# Minibinder design against a Pseudomonas LuxR family regulator

The target is a two-component transcriptional regulator of the LuxR family from Pseudomonas.

Target sequence: MTIHILLADDHPASLAGASVILNNAARGRLQVAAYADSTDAMFLALMQRSFDLLVTDFFMPGGHQPDGLPMLATLREHWPSLPIVVLTSLREPCALGSILGLGVKGLVSKRAEPGELARAASQAAAGRTCLCSDVQRIMEQRYTHKGAWAREATTALTEREQQVLEASRGGLSARKIAEQMQRSERSVQRQRRRAMEKLGLQADAELCHRP

Starting binder sequence: MELEELYEIMSDLIPYVSEDKREQYEKVRDVMKEMLESGEYFLDDIEMIIAVIEQLVKDIIEDSQ

Predicted structure:
């Protein structure tokens, strides 16, 4: 029996890419039956039909419906039987732990091998919790290496990230920032995105201290 | 590895996968072209593309058997 998946991600590369992996990595046992490029589209799709599994990113800003932990809480409340796999670039152990604490069935890095996403999706649809190996390692490191230094190092903005973020807040395009900093436009965009990810983790950091 | 290099790899490999899978991979390649033209993309986009190329290689190998 084919597992029908709703796939939600506001990044076109993630939406197209995860779809190919899910459709092809499990020899036809998984099928992406619908796509959503926002939280609004995701909730609309869930109200219009049933799915066997939701695979979703954690952050999808810009919609009227919230993303992040409030999104997951809403999903758990209104679709309690729907298994959820979070596919994300998040690496901060407390954020990952908070996601798991809401009862999601899978947590997979966007960098995981394609077989790991397919396996997590299959296990989640069967009601079993599955973490990709990278997430498992991060969670294990939290329990064996608890230094505040290690956590702060993973969430702190680098000097380059700070510079790019400040210039972006001043209204400069990535091209203008690249010219001023004498770097490639692609390097600037990577730094801007990384800075935004770290700021999102800092905003969620207080949730790490909840039992 | 830079997005330009990944785009070239994707483009070179797509013809070797079976015809029924090509459209899916071509969609990913088209998204990569849009990212190159706009210059706007993120680390998680690159991470996903690397995973897709890994799946493409696996599909090519399986289709050749």
């Amino acid at each position: 029996m084919t597992i029908h998946i709703l796939l939600a991600d506001d990044h076109p590369a993630s939406l197209a890419g995860a779809s190919v992996i899910l459709n092809n990595a499990a020899r036809g046992r998984l099928q992406v039956a619908a796509y959503a490029d926002s939280t609004d589209a995701m909730f609309l799709a869930l109200m219009q039909r049933s799915f066997d599994l939701l695979v979703t990113d954690f952050f999808m800003p810009g919609g009227h419906q919230p993303d992040g932990l409030p999104m997951l809480a809403t999903l758990r409340e209104h679709w309690p039987s729907l298994p959820i796999v979070v596919l994300t670039s998040l690496r901060e152990p407390c954020a990952l732990g908070s996601i798991l604490g809401l009862g999601v069935k899978g947590l997979v890095s966007k960098r995981a091998e394609p077989g790991e996403l397919a396996r997590a999706a299959s296990q989640a649809a069967a009601g079993r919790t599955c973490l990709c190996s990278d997430v498992q390692r991060i969670m294990e490191q939290r329990y064996t290496h608890k230094g505040a230094w290690a956590r702060e190092a993973t969430t702190a903005l680098t000097e380059r990230e700070q510079q790019v973020l400040e210039a972006s807040r001043g209204g400069l395009s990535a091209r203008k920032i690249a010219e001023q900093m004498q770097r490639s436009e692609r390097s600037v965009q990577r730094q801007r995105r990384r800075a935004m990810e770290k700021l999102g983790l800092q905003a969620d950091a207080e949730l790490c201290h909840r039992p | 590895m830079e997005l330009e290099e990944l785009y070239e790899i994707m483009s070179d490999l797509i013809p070797y996968v079976s015809e029924d899978k090509r459209e899916q991979y071509e969609k990913v390649r088209d998204v990569m072209k849009e990212m190159l033209e706009s210059g706007e993309y993120f680390l998680d986009d690159i991470e996903m593309i690397i995973a897709v190329i890994e799946q493409l290689v696996k599909d090519i190998i399986e289709d050749s058997q």

All structures and binding outcomes here are computer predictions, not measurements.

## The region around the target's His11 and Lys110

The first variant puts asparagine in place of the binder's Val31 and aspartate in place of Glu47. Val31, in helix 2, rests against the target's Pro12 and Ala13, while Glu47, in helix 3, hydrogen-bonds to the target's Ser89 and touches Arg111. Predicted binding is sharply reduced, so the starting sequence remains the working design. The variant cannot be placed reliably on the target. A polar amide probably suits the nonpolar Pro12 and Ala13 poorly, though the two edits are not separated.

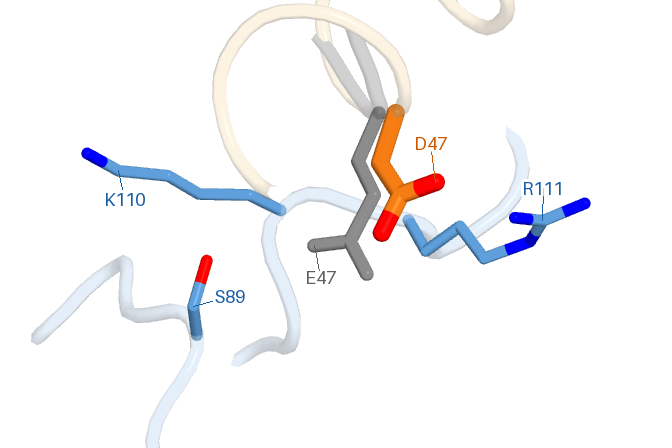
Aspartate in place of Glu47, overlaid on the earlier pose near Ser89, Lys110 and Arg111, with the old side chain gray, the new one orange and target residues blue. Each close-up shows one of several predicted models, with close polar atoms joined by dashes; only those that persist from model to model count as bonds in the text.

Next come tryptophan in place of Tyr41, aspartate in place of Phe42 and leucine in place of Gln55. In the binder's loop, Tyr41 has no lasting contact and Phe42 leans on the target's His11. Gln55, in helix 3, meets the target's Ile21, Ala25 and Pro114. The modelled interface deteriorates greatly, and the edits are dropped. Asp42 hydrogen-bonds to His11 and pairs with the target's Arg186, while Leu55 trades Ala25 for Val20. The binder's Gln24 and Asp45 lose hydrogen bonds to the target's Asn23 and His11, respectively, which may outweigh those gains.

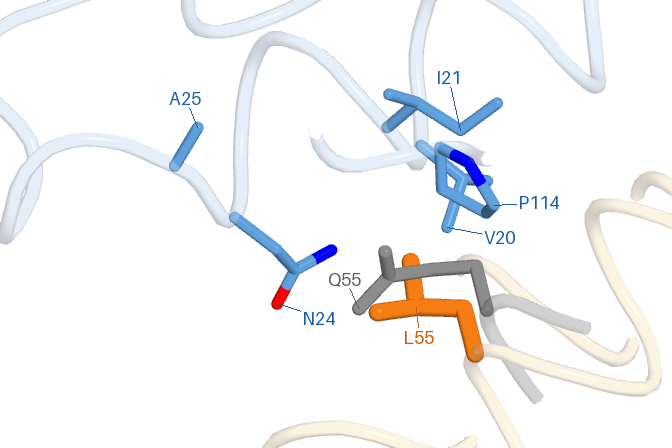
Leucine in place of Gln55, with the target's Val20, Ile21, Asn24, Ala25 and Pro114.

Glutamate in place of Phe42, the ring against the target's His11, is paired with glycine in place of Ala51, which grazes the target's Ile21, Lys110, Ala112 and Pro114. Predicted binding is essentially unchanged, and neither edit is kept. Glu42 only brushes His11, and Gly51 stays just within reach of Ile21 and Pro114. Neither original side chain seems essential.

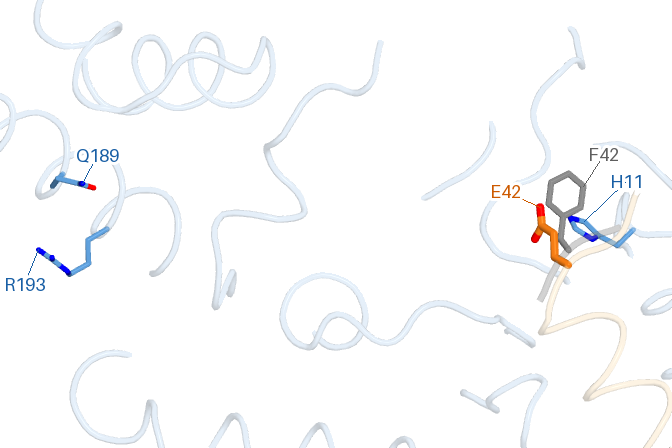
Glutamate in place of Phe42, with the target's His11, Gln189 and Arg193.

The next variant has isoleucine in place of Met10, serine in place of Asp44 and lysine in place of Glu54. Met10, in helix 1, makes no regular contact. Asp44 hydrogen-bonds to the target's His11 and forms a salt bridge with Lys110, but lies near the target's like-charged Asp57. Glu54 touches the target's Pro114. The combination is expected to enhance affinity and becomes the working design.

Lys54 keeps Pro114 and adds a salt bridge to the target's Glu113. Ser44 makes only light contacts, and the binder's Asp59 gains a hydrogen bond to the target's Asn24 as Glu47 loses its bond to Ser89. A better charge match at positions 44 and 54 is a plausible explanation, although no edit is isolated.

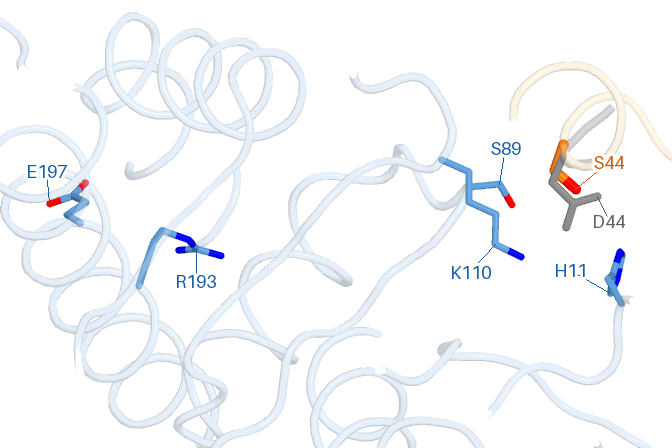
Serine in place of Asp44, with the target's His11, Ser89 and Lys110 among the residues drawn.

## The face along the target's Ala16 to Asn24

Arginine in place of Tyr25, isoleucine in place of Val28 and glutamate in place of Asp59 are tried together. The first two positions, in helix 2, lie against the target's Val20 and Ala16, and Asp59 bonds to the target's Asn24. The edits are expected to reduce affinity substantially and are discarded. No dependable binding mode emerges. Arginine may be a poor cover for nonpolar Val20, or isoleucine may crowd Ala16.

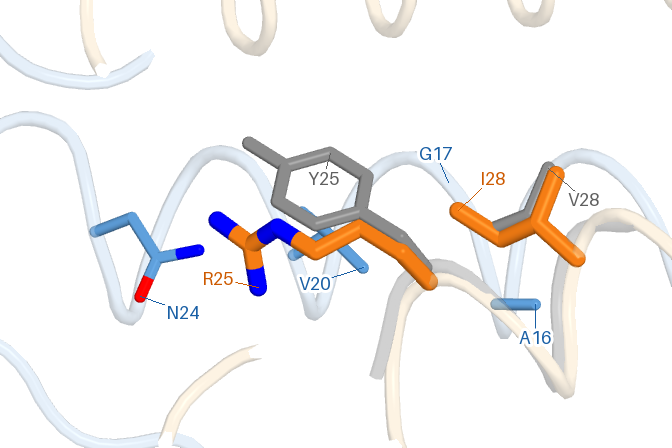
Isoleucine in place of Val28 and arginine in place of Tyr25, overlaid on the earlier pose beside the target's Ala16, Gly17, Val20 and Asn24.

Another variant puts phenylalanine in place of Tyr25, glutamine in place of Glu47 and alanine in place of Asp59. The outgoing residues contact the target's Val20, Arg111 and Asn24, respectively. Predicted binding is greatly reduced, and the working design stands. Phe25 and Gln47 keep their partners, but Ala59 loses its hydrogen bond, as does the binder's Gln24 with the target's Asn23. Those losses and the removal of a negative charge beside Arg111 could all contribute.

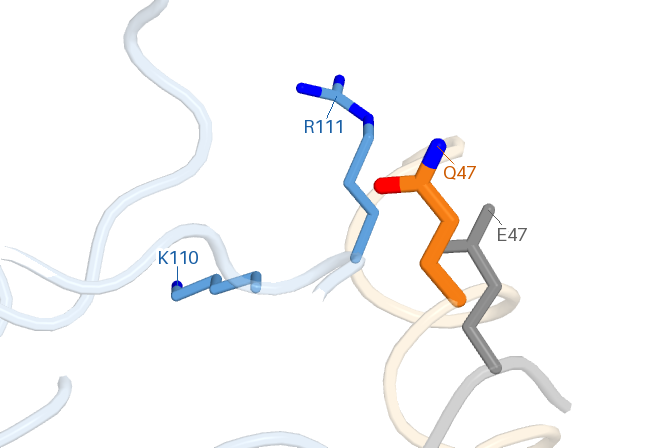
Glutamine in place of Glu47, with the target's Lys110 and Arg111.

Leucine in place of Val28 comes with serine in place of Met48 and valine in place of Ala51. Val28 touches the target's Ala16, and Ala51 skims Ile21, Ala112 and Pro114. Met48 reaches from helix 3 in among the target's Ser14, Gly17, Ala18 and Lys110. The modelled interface deteriorates severely, so the variant is set aside. Its position on the target is uncertain. Serine probably leaves empty the space that methionine fills, and the two larger replacements may add crowding.

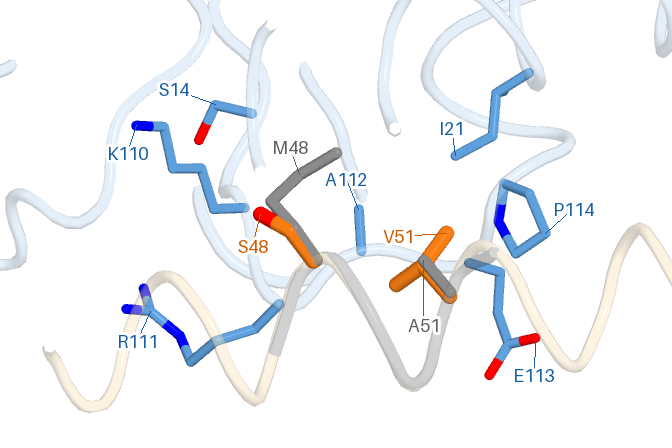
Serine in place of Met48 and valine in place of Ala51, overlaid on the earlier pose near the target's Ser14, Ile21 and Lys110 through Pro114.

Glycine in place of Ala51 now accompanies isoleucine in place of Lys58. Both old residues sit lightly against the target's Pro114, with Lys58 also near Gly115. Predicted binding is improved, and both edits enter the working design. Gly51 makes faint contacts, Ile58 has no consistent partner, and the binder's Met48 regains contact with the target's Leu87. Helix 3 may settle closer, but glycine brought no gain in its earlier pairing, so it cannot take the credit alone.

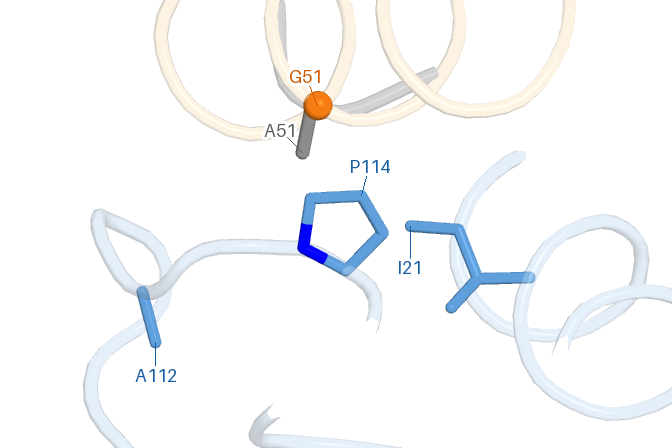
Glycine in place of Ala51, with the target's Ile21, Ala112 and Pro114.

## The binder's loop, helix 3 and the outer edges

The following variant carries threonine in place of Ser11, glutamate in place of Phe42 and aspartate in place of Glu47. The binder's Ser11 has no stable contact, while Phe42 and Glu47 touch the target's His11 and Arg111. Predicted binding holds level, and the edits are not adopted. Glu42 and Asp47 keep the same partners. Tolerance of Asp47 here points toward Asn31 as the likelier problem in the first variant.

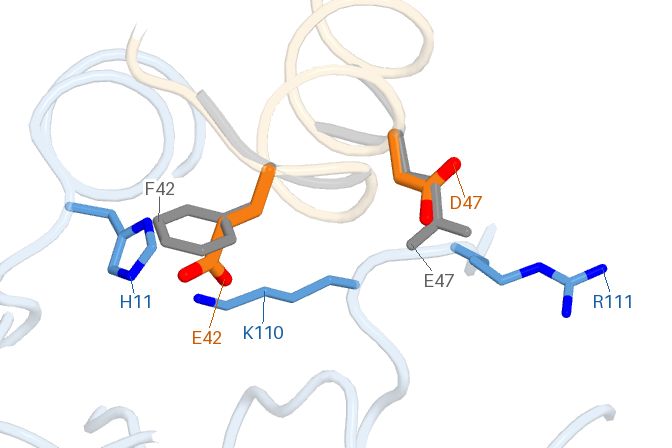
Glutamate in place of Phe42 and aspartate in place of Glu47, with the target's His11, Lys110 and Arg111.

Next are arginine in place of Gln24, aspartate in place of Ser44 and histidine in place of Glu62. Gln24 hydrogen-bonds to the target's Asn23, Ser44 lightly touches His11, Ser89 and Lys110, and Glu62 forms a salt bridge with the target's Arg27. The modelled interface deteriorates markedly, and the working design is retained. Arg24 contacts Val20 and Asn23 without the hydrogen bond, and His62 loses the salt bridge. Asp44 pairs with Lys110 again but also approaches the target's Asp57. Repulsion there and the lost polar contacts may share responsibility.

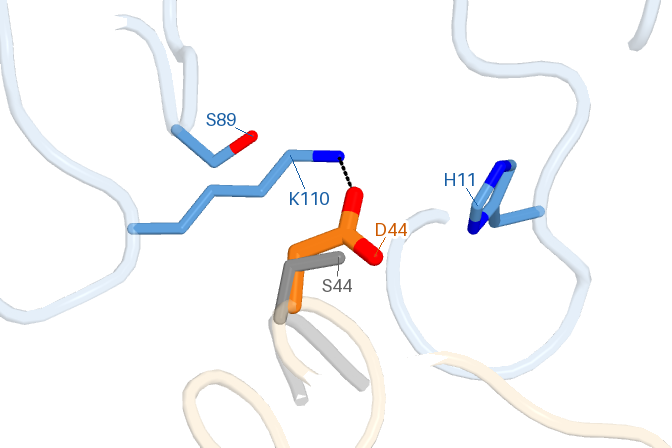
Aspartate in place of Ser44, with the target's His11, Ser89 and Lys110.

Helix 3 then receives aspartate in place of Glu47, valine in place of Ile49 and glycine in place of Val52. Glu47 touches the target's Arg111, Ile49 grazes Ala13, and Val52 sits against Gly17. The modelled interface improves, and this becomes the working design.

Asp47 and Val49 keep similar contacts, while Gly52 brushes the target's Val20 and Ile21. The binder's Val28 now reaches Val20, Asp45 lies against His11, and Gln24 switches its hydrogen bond from the target's Asn23 to Asn24. Less bulk opposite Gly17 may let the helices nest more closely, though the edits' contributions are not separable.

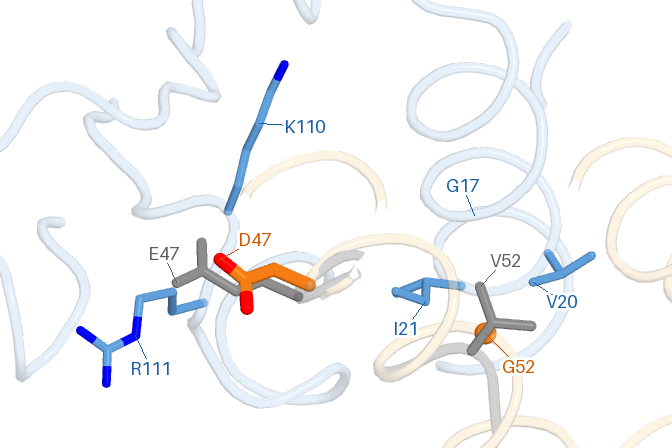
Aspartate in place of Glu47 and glycine in place of Val52, with the target's Gly17, Val20, Ile21, Lys110 and Arg111.

Glutamate in place of Phe42, beside the target's His11, returns with glutamate in place of Ile61, which has no regular partner. Affinity is expected to stay about the same, so neither is carried forward. Glu42 maintains the His11 contact and Glu61 makes none. The binder's Gln24 regains its bond to the target's Asn23, without evident benefit.

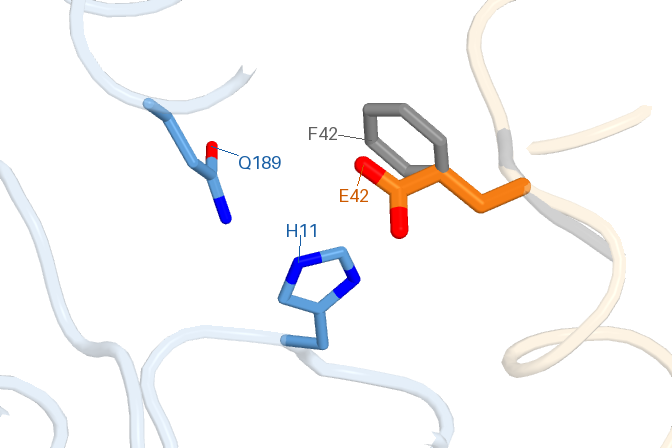
Glutamate in place of Phe42, with the target's His11 and Gln189.

Threonine in place of Glu2 is combined with leucine in place of Lys21. Glu2 has no persistent contact, and Lys21, in helix 2, just reaches the target's Asn24. Predicted binding is effectively unchanged, as is the working design. Leu21 remains marginal, although the binder's Tyr25 gains a hydrogen bond to Asn24. Both edited positions are probably too peripheral to matter much.

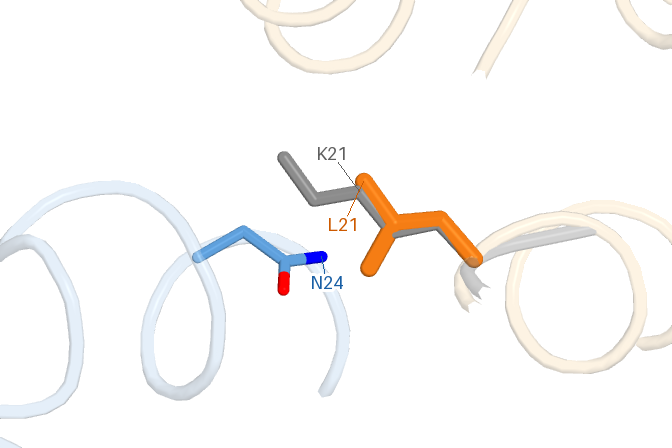
Leucine in place of Lys21 beside the target's Asn24, with the old binder overlaid on the new pose.

## Helix 3 near the target's Ile21 and Pro114, and positions farther out

This variant has phenylalanine in place of Gly51, methionine in place of Gln55 and tyrosine in place of Asp59. Gly51 skims the target's Ile21 and Pro114, Gln55 contacts both along with Asn24 and Ala25, and Asp59 grazes Asn24. The set is expected to reduce affinity greatly and is not kept. The complex has no reliable arrangement. An aromatic ring at position 51 may hold the helix away from the target, though the other edits could also contribute.

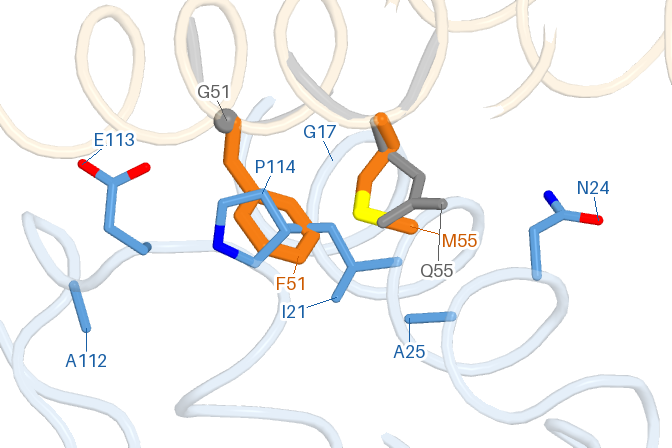
Methionine in place of Gln55 and phenylalanine in place of Gly51, overlaid on the earlier pose near the target's Ile21, Asn24, Ala25 and Pro114.

Glutamate in place of Asp12 and alanine in place of Ser64 join glutamate in place of Phe42. Of the old residues, only Phe42 consistently touches the target, at His11. The modelled interface is about as good as before, and the edits are left out. Glu42 again preserves that contact, suggesting that His11 does not need an aromatic neighbor.

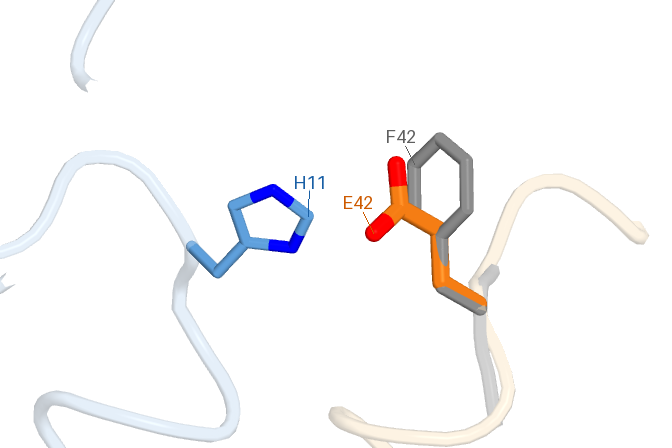
Glutamate in place of Phe42, with the target's His11.

Leucine in place of Gly51 is paired with leucine in place of Lys54. Gly51 lies just within reach of the target's Ile21 and Pro114, while Lys54 touches Pro114 and pairs with Glu113. Predicted binding is reduced, so both original residues stay. Leu51 contacts Ile21, Glu113 and Pro114, but Leu54 retains only Pro114. The added nonpolar contact apparently cannot offset the lost salt bridge, and bulk at position 51 may itself carry a cost.

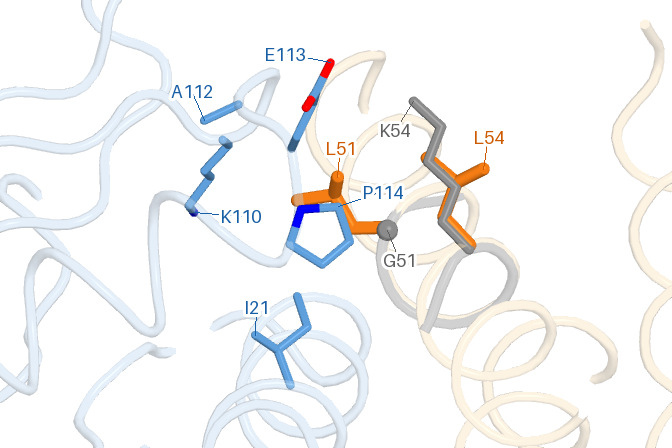
Leucine in place of both Gly51 and Lys54, with the target's Ile21, Lys110, Ala112, Glu113 and Pro114.

Arginine in place of Ile50 and glutamate in place of Ile61 alter helix 3 positions with no sustained target contact. Predicted binding is much the same, and the working design stays. Neither new residue engages the target, which probably explains the tolerance for charge.

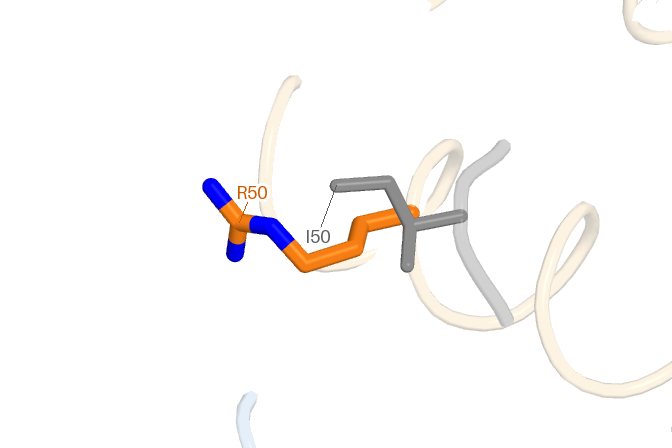
Arginine in place of Ile50, with no target residue close enough to be drawn.

## What the target wants from a binder

The best design carries Ile10, Ser44, Asp47, Val49, Gly51, Gly52, Lys54 and Ile58. Its predicted binding is greatly improved over the start, and its interface is modelled with confidence.

Final binder sequence: MELEELYEIISDLIPYVSEDKREQYEKVRDVMKEMLESGEYFLSDIDMVIGGIKQLVIDIIEDSQ

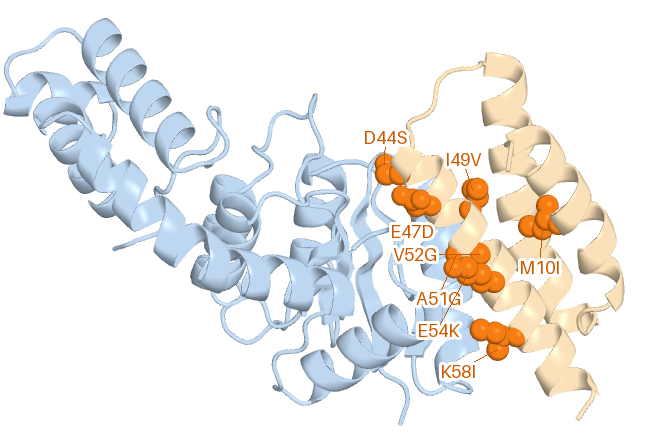
The final complex, with the target pale blue, the binder pale orange and side chains that differ from the start as orange spheres.

The predictions favor a close fit of binder helices 2 and 3 against the target's stretch from Pro12 to Ala25. Tyr25, Val28 and Val31 supply nonpolar cover for the target's Val20, Ala16, Pro12 and Ala13. Met48 extends a long, flexible side chain toward the target's Gly17, Ala18 and Leu87. Positions 51 and 52 appear best kept very small.

Around this core, the predictions favor lysine at binder position 54 for the target's Glu113, an acid at 47 beside Arg111, and a small neutral residue at 44 near Asp57. Gln24 and Asp45 provide hydrogen bonds to the target's Asn24 and His11, and Gln55 spans the target's Ile21, Asn24, Ala25 and Pro114. Position 42 accepts phenylalanine or glutamate.

Edits to avoid, on these predictions, are added bulk at 28 or 51, a polar residue at 31, a short side chain at 48, aspartate at 44, and loss of the charge at 54. Each was tried alongside other edits, so these preferences remain inferences.